# Shaping a minibinder to a Paracoccaceae transglycosylase

The surface this binder covers on a Paracoccaceae transglycosylase combines exposed loops with the helices beside them. It offers tyrosine rings, prolines, backbone groups and scattered charges to a 64-residue minibinder built from three helices.

Target sequence: MKTWFALAALAVLTACGGGGDDHVQVERLYPGETVEMRLLIEDAADELDIPEALLHRVIQRESDYRANARNGPYYGLMQILPQTARTMGFRGEPRELLDPRVNLRYAGRYLRGAWLVADGDMDDAVMHYARGYYYTARDRCMLVETGLAQREVNRRCR

Starting binder: MDFLIMDKYEMLQLYKFLRKNDPEAAEKFQKLFDEANESGDKEALKEVLEQFRETVKKVRELLS

Co-folded model of the target and the binder:
């Protein structure tokens, strides 16, 4: 979504009042979040067609905006397993998942699957992302929709 | 698809427990996880996860 601010800032440097667009960005950064990170998150939410608030909740829970975070087998901004990322289409080396753009793309796809399974419930989406949702998706005929398989396992889904 | 059903919340809680109670073991497992992930061998990762769970269980028994 394009910001309204660019027009106001140019027209009257003193009279723009700081505009709602810049006001949101400047005043609303979470602790540990940079402007650059916010722009990446906004773009990711738009591309994934998921709420930006959902991305923020997951990122805060998983890494607190630290793109180079490592905990056990998990990598980066959204703490994804490399093999989960590969299921979502990732083909690089695991350490590439420490790049926030790469992490947002592939862990973001996994989060979108959790969002679809959660059917609009933010709390459920966060928990599905953290705990895994394969069996829930299977039972709800959503393995193809979430990208976890190329066809449904249960015959009743076909 | 067994390897897609790992509960991250459970794993992170077990990892946090191990770091607190046996930090040397936690560091060794971090290296094993790194090696398994870098190999791309799904069975290697599965084995490390199983050994990790067993180690946490043993540490809990020793502390109880």
């Amino acid at each position: 979504m394009k910001t309204w601010f660019a027009l106001a800032a140019l027209a009257v440097l003193t009279a723009c009042g700081g505009g709602g667009d810049d006001h949101v960005q400047v005043e609303r950064l979470y602790p540990g979040e940079t402007v650059e990170m916010r722009l990446l998150i906004e773009d990711a939410a738009d591309e994934l067609d998921i709420p930006e608030a959902l991305l923020h909740r997951v990122i805060q829970r998983e890494s607190d905006y630290r793109a180079n975070a490592r905990n056990g087998p998990y990598y980066g901004l959204m703490q994804i397993l490399p093999q989960t990322a590969r299921t979502m289409g990732f083909r690089g080396e695991p350490r590439e998942l420490l790049d926030p753009r790469v992490n947002l793309r592939y862990a973001g796809r996994y989060l979108r699957g959790a969002w679809l399974v959660a059917d609009g419930d933010m709390d459920d989406a966060v928990m599905h992302y953290a705990r895994g949702y394969y069996y829930t998706a299977r039972d709800r005929c959503m393995l193809v929709e979430t990208g976890l398989a190329q066809r449904e396992v249960n015959r009743r889904c076909r | 698809m067994d390897f897609l059903i790992m509960d991250k919340y459970e794993m992170l809680q077990l990892y946090k427990f191990l770091r607190k109670n046996d930090p040397e073991a936690a560091e060794k497992f971090q290296k094993l996880f790194d090696e398994a992930n870098e190999s791309g061998d799904k069975e290697a990762l599965k084995e490390v996860l199983e050994q990790f769970r067993e180690t946490v269980k043993k540490v809990r028994e020793l502390l109880s």

Every structure here, and every gain, loss or tie, is estimated by computation rather than measured. Each candidate is compared with the parent sequence, the best design up to that point. Substitutions are always in the binder.

## M to I at position 6, K to Q at position 8, L to I at position 12

What follows from changing the opening loop and first helix together?

Prediction: The candidate ranks better and becomes the parent sequence. Binder K8 forms a salt bridge with target E62; Q8 hydrogen-bonds to it instead, keeping backbone bonds to target Q79 and A130 but not M78. Binder I12 adds target Q79 to its packing against N71 and Y74, while I6 gives up methionine's hold on target Y74 and L81. A shorter, neutral side chain may suit position 8, but no substitution can be credited alone.

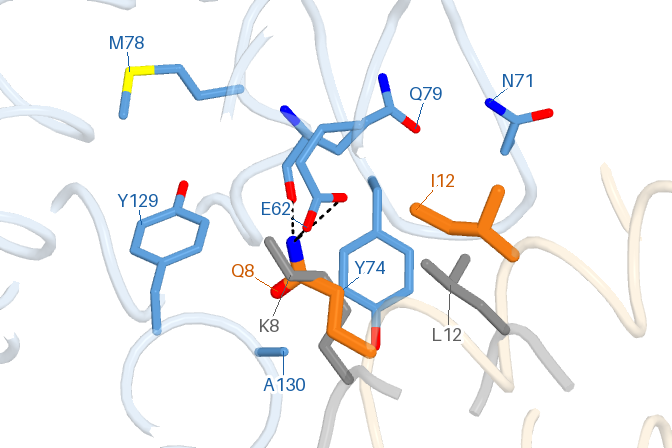
K to Q at position 8 and L to I at position 12 near target E62, N71, Y74 and Q79, with old side chains gray, new ones orange and target residues blue. In every panel, a dashed line is a polar contact in that particular model; only those that persist from model to model count as bonds in the text.

## L to A at position 4, K to D at position 16, D to S at position 34

How does the binder respond to smaller side chains in its opening loop and first two helices?

Prediction: It ranks far worse, with no reliable binding arrangement. In the parent sequence, L4 and K16 only graze target L81 and N71, whereas D34 forms a salt bridge with target R70. Losing that charge pair is a plausible cause, though it is not isolated.

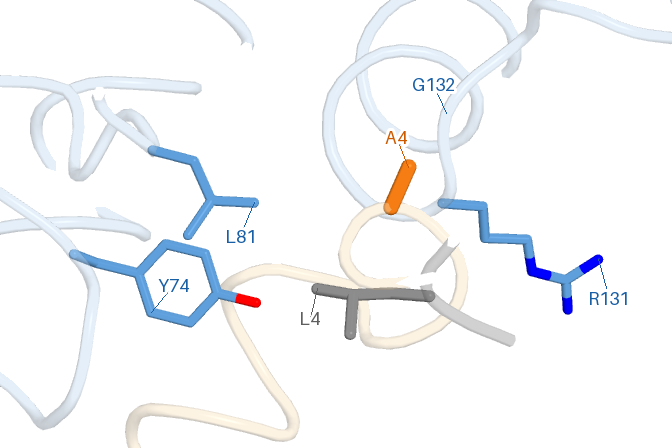
L to A at position 4, overlaid on the parent's pose, near target Y74, L81 and R131.

## I to D at position 5, K to E at position 42

What do acidic residues in the opening loop and third helix bring?

Prediction: They are expected to enhance affinity, and both carry forward. Binder I5 has no stable contact in the parent sequence, and D5 merely brushes target Y135. Binder E42 packs against target Q83, as lysine does, and adds a hydrogen bond to it. That bond may help, as may removing an underused hydrophobic group.

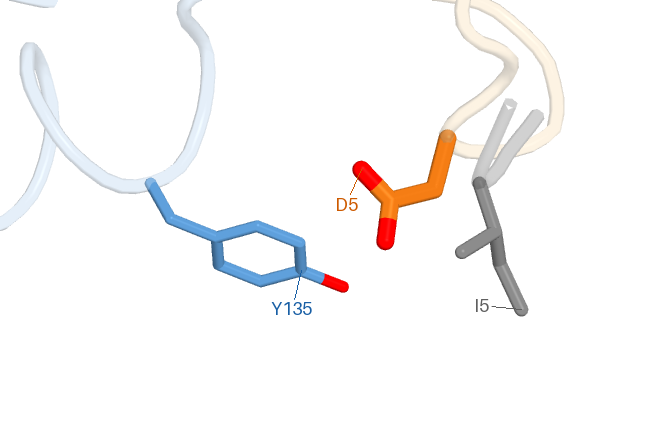
I to D at position 5 beside target Y135.

## D to S at position 2, F to L at position 3, D to L at position 34

Can the opening loop and second helix exchange two acids and a ring for neutral, nonaromatic residues?

Prediction: This candidate ranks far worse, and its placement is uncertain. The parent's D2 and F3 rest against target Y134 and L81, respectively. Leucine at position 34 cannot pair with the charge of target R70, although the loop substitutions may also contribute.

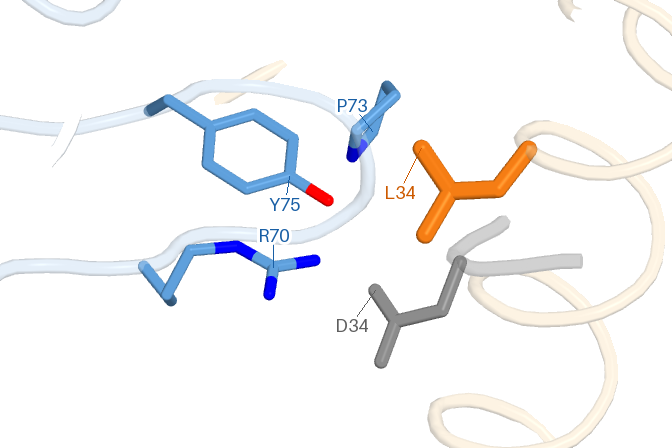
D to L at position 34 near target R70, P73 and Y75.

## D to N at position 5, Q to R at position 30, D to F at position 34

What happens when the opening loop and second helix become more positive?

Prediction: A large reduction in affinity is expected, and no dependable pose emerges. Binder D5 has only slight contact with target Y135, but Q30 hydrogen-bonds to the backbone of target G72, and D34 pairs with target R70. Disturbing both grips on the same target loop may be too costly.

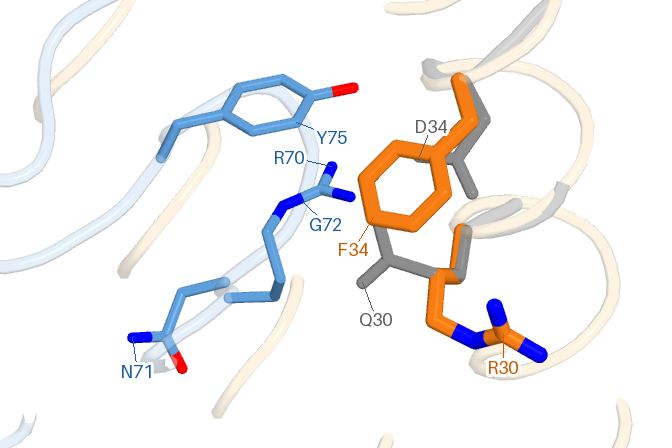
D to F at position 34 and Q to R at position 30, overlaid on the parent's pose, near target R70 and G72.

## Y to M at position 15, E to I at position 38, G to L at position 40

Does hydrophobic character in the first two helices and the following loop make a difference?

Prediction: The ranking is about the same, so the parent sequence stays. Binder M15 keeps tyrosine's contact with target N71 but loses G72. Binder I38 drops a faint contact with target P94, while L40 packs against target R86. Elsewhere, binder Q8 loses its hydrogen bond to target E62. Gains and losses may cancel.

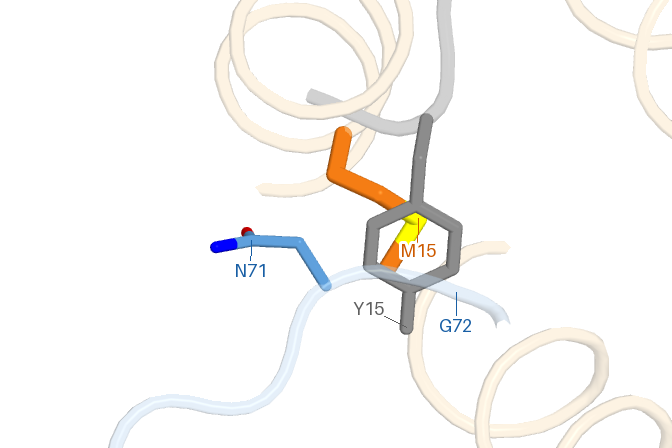
Y to M at position 15 beside target N71 and G72.

## Q to R at position 30

How does this second-helix substitution fare alone?

Prediction: It ranks worse. Binder Q30 packs on target G72 and bonds to its backbone, whereas R30 finds no lasting contact. Glutamine's amide appears better matched to this loop than a longer, positive side chain near target R70.

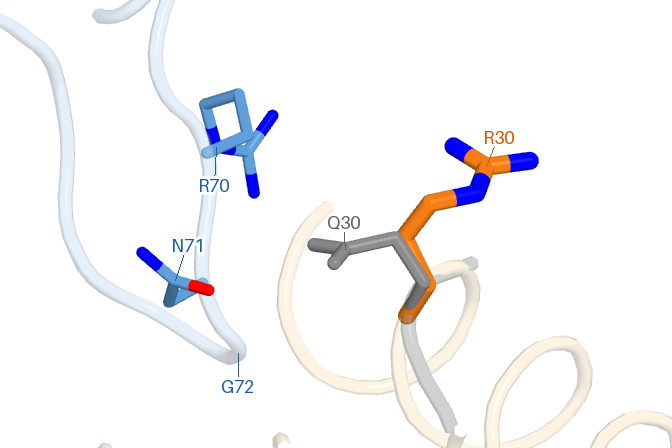
Q to R at position 30 near target R70, N71 and G72.

## D to L at position 7

Can leucine stand in for aspartate just before the first helix?

Prediction: Affinity is expected to fall sharply. Both residues pack against target R131, but only aspartate forms a salt bridge with it. Binder Y9 gains a backbone bond to target A130, which apparently cannot make up for the missing charge pair.

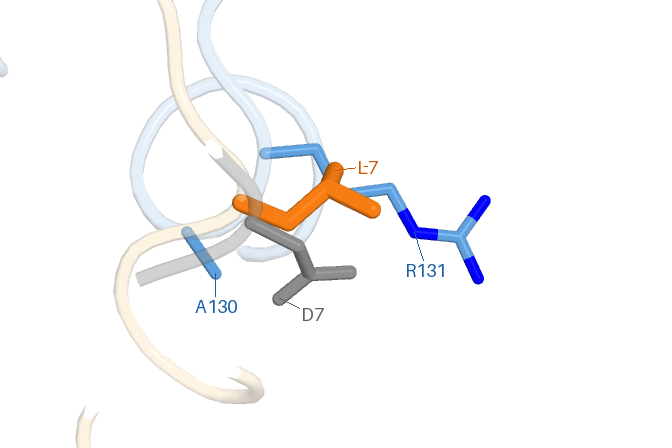
D to L at position 7 beside target A130 and R131.

## D to I at position 7, I to T at position 12, N to Q at position 37

What comes of combining substitutions in the opening loop and first two helices?

Prediction: The candidate ranks far worse and has no trustworthy pose. Binder I7 cannot keep the salt bridge to target R131, and T12 offers less hydrophobic surface where isoleucine meets target N71, Y74 and Q79. The parent's N37 bonds to the backbone of target P73. Judging from leucine at position 7, the lost charge could explain much of the decline.

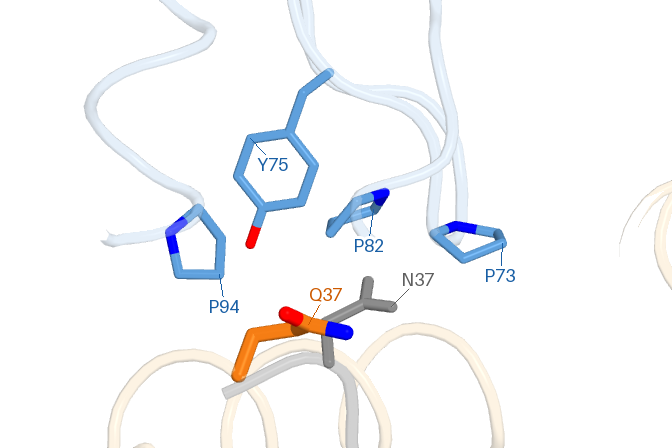
N to Q at position 37 near target P73, Y75 and P82.

## D to E at position 5

Does the length of this loop's acidic side chain matter?

Prediction: The longer residue ranks worse. Binder E5 packs against target Y135, which D5 only skims, so the contacts do not explain the result. More contact need not mean a better design.

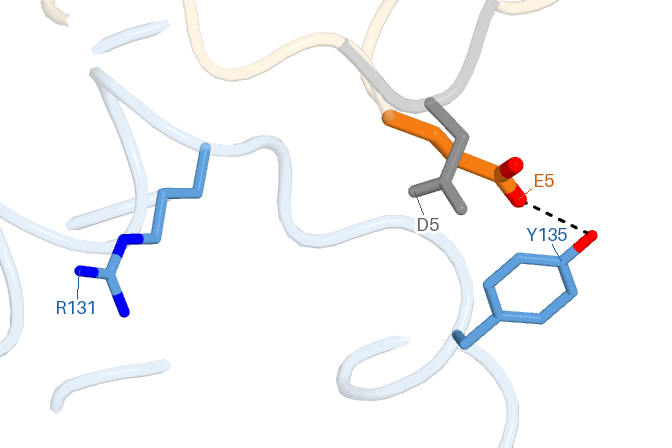
D to E at position 5 near target R131 and Y135.

## I to F at position 6, K to T at position 16

What is the effect of a ring in the opening loop and a shorter residue in the first helix?

Prediction: The pair is expected to reduce affinity. Binder I6 lightly touches target Y74, A130 and R131, while F6 grazes only Y74. Binder T16 loses lysine's slight contact with target N71. Despite new contacts elsewhere, binder I12 comes away from target Y74, perhaps accounting for part of the loss.

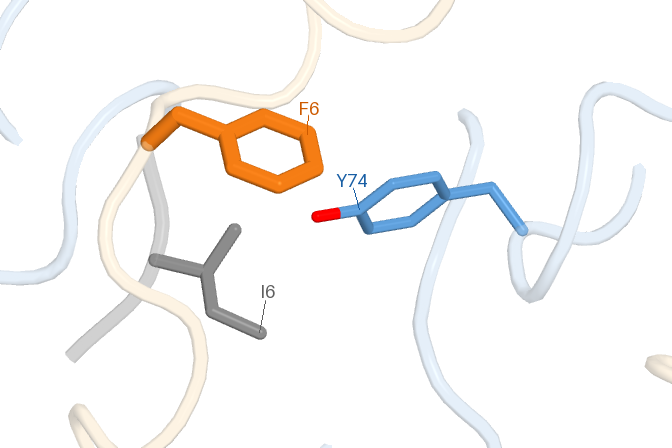
I to F at position 6 beside target Y74.

## L to M at position 49

How does exchanging one hydrophobic residue for another affect the third helix?

Prediction: This candidate ranks better and takes over as the parent sequence. Binder L49 makes no consistent target contact, but M49 reaches target P73 and L81. Methionine's longer, flexible chain probably bridges a gap to this nonpolar patch. Binder Y9 also gains a backbone bond to target A130, as Q8 loses its packing there.

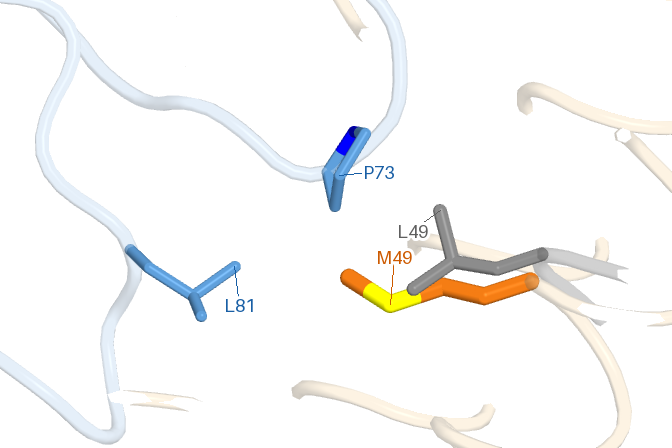
L to M at position 49 near target P73 and L81.

## Y to W at position 15, E to Q at position 38, D to S at position 41

What does a larger first-helix ring do when two acids around the end of the second helix turn neutral?

Prediction: Enhanced affinity is expected, and all three substitutions carry forward. Binder W15 covers target N71 and G72, as tyrosine does. Binder Q38 trades a glancing contact with target P94 for a hydrogen bond to target E93, which glutamate would tend to repel. Position 41 stays clear of the target. Meanwhile, binder F3 shifts from target L81 and Q83 to T84, T87 and Y110. Any of these changes could contribute.

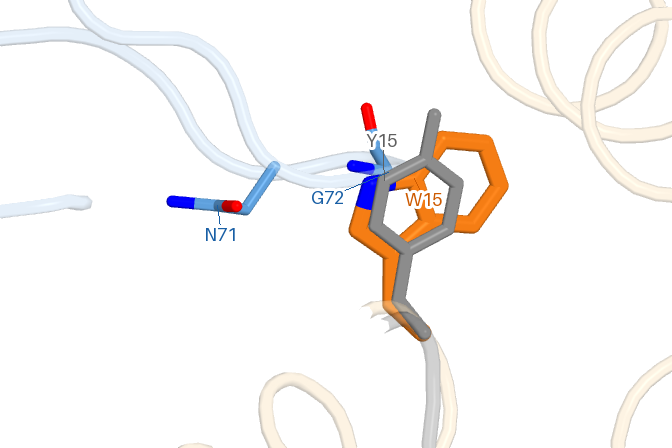
Y to W at position 15 beside target N71 and G72.

## Q to T at position 30, G to A at position 40, L to D at position 45

How do the second and third helices and their connecting loop take these substitutions?

Prediction: The design ranks far worse, without a credible pose. Threonine may be too short for the bond from binder Q30 to target G72, and D45 puts a charge where leucine packs on target L81. Binder G40 only skirts target R86. The individual costs remain unresolved.

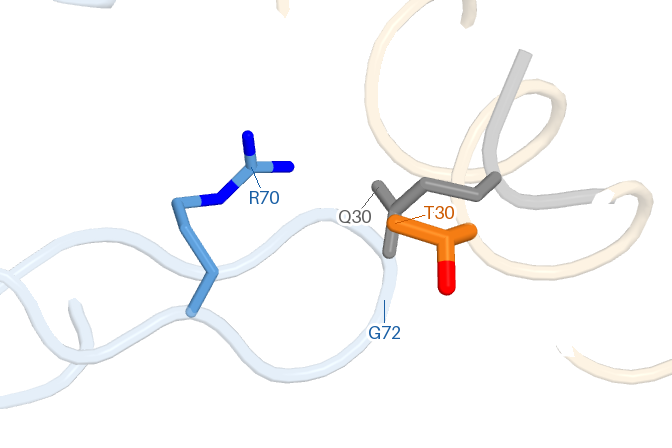
Q to T at position 30, overlaid on the parent's pose, near target R70 and G72.

## F to M at position 3, N to Q at position 37, G to A at position 40

What happens when the opening loop loses its ring while two later residues grow?

Prediction: The combination ranks worse. Binder F3 nestles against target T84, T87, Y110, Y134 and L148, whereas M3 just brushes target L81. Binder Q37 keeps the backbone bond to target P73 and adds a bond to Q83; position 40 still grazes target R86. The lost aromatic packing may dominate, though binder Q38 and L45 also release target E93 and L81.

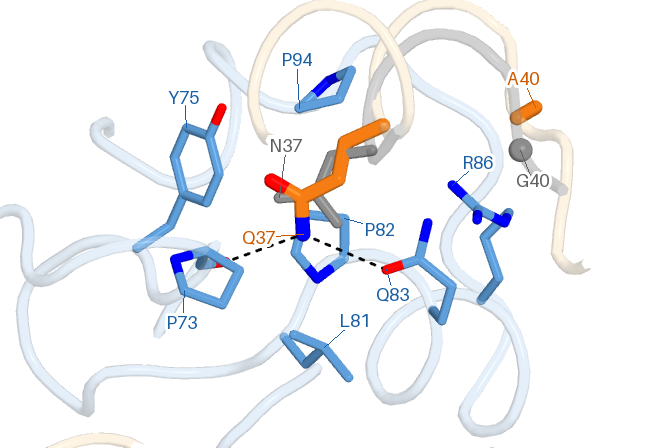
N to Q at position 37 and G to A at position 40 near target P73, P82, Q83 and R86.

## Q to W at position 8

How does tryptophan behave at the start of the first helix?

Prediction: It is expected to reduce affinity greatly. Binder W8 still bonds to target E62 and A130 and packs more widely, but loses glutamine's bond to the backbone of target Q79. Binder F3 also leaves target T87, Y110 and Y134, suggesting that the bulky ring disturbs the surrounding fit.

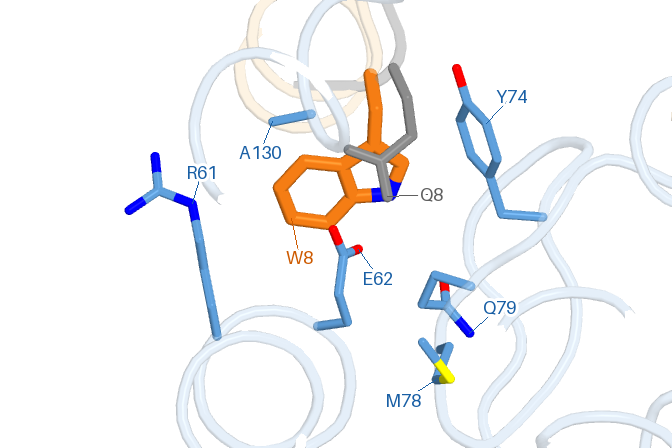
Q to W at position 8 near target E62, Y74, Q79 and A130.

## N to D at position 37

Is an acid equivalent to an amide of similar size in the second helix?

Prediction: The acid ranks far worse. Binder D37 still packs on target P82 but loses the bond to the backbone of target P73, probably because aspartate cannot donate a hydrogen to its carbonyl. Binder F3 loses target T84, T87 and Y110 as well.

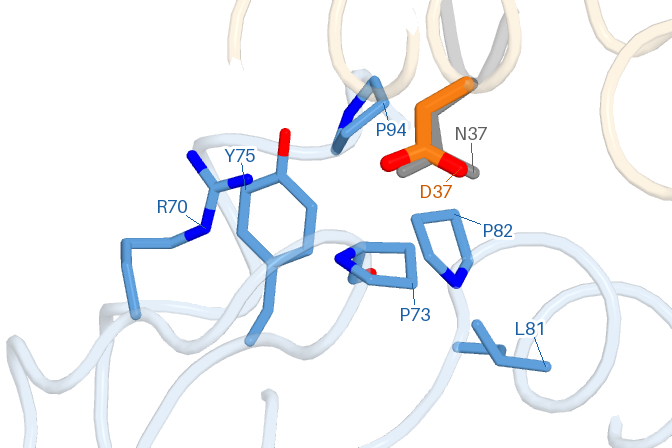
N to D at position 37 near target P73, Y75 and P82.

## What this target asks of a binder

The best design overall is the candidate that introduces W15, Q38 and S41, inheriting D5, I6, Q8, I12, E42 and M49. It ranks far better than the start, and its interface is predicted with confidence.

Final binder: MDFLDIDQYEMIQLWKFLRKNDPEAAEKFQKLFDEANQSGSEEALKEVMEQFRETVKKVRELLS

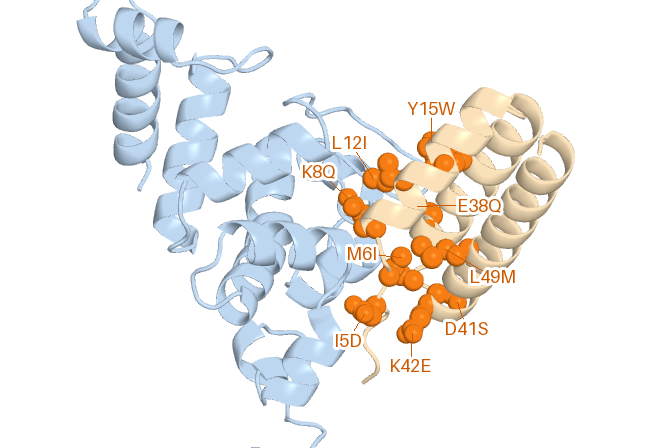
The final complex, with the target pale blue, the binder pale orange and side chains that differ from the start as orange spheres.

The predictions favor acids opposite the target's arginines: binder D7 against R131 and, less certainly because it never changes alone, D34 against R70. They also favor amides that can bond to the target's backbone, with binder Q8 reaching Q79 as well as the E62 side chain, Q30 reaching G72, and N37 reaching P73. Binder Q38 adds a bond to target E93.

Hydrophobic packing completes the modelled interface. Binder F3 sits among target T84, T87, Y110, Y134 and L148. Binder M11 and I12 meet target Y74, W15 and F33 cover the loop around target G72, and L45 and M49 meet target L81. Of these, only M49 has its benefit shown in isolation.

The predictions argue against leucine at position 7, tryptophan at 8, arginine at 30, aspartate at 37 and lengthening aspartate to glutamate at 5. Extra packing appears most useful when it leaves the charge pairs and backbone bonds intact.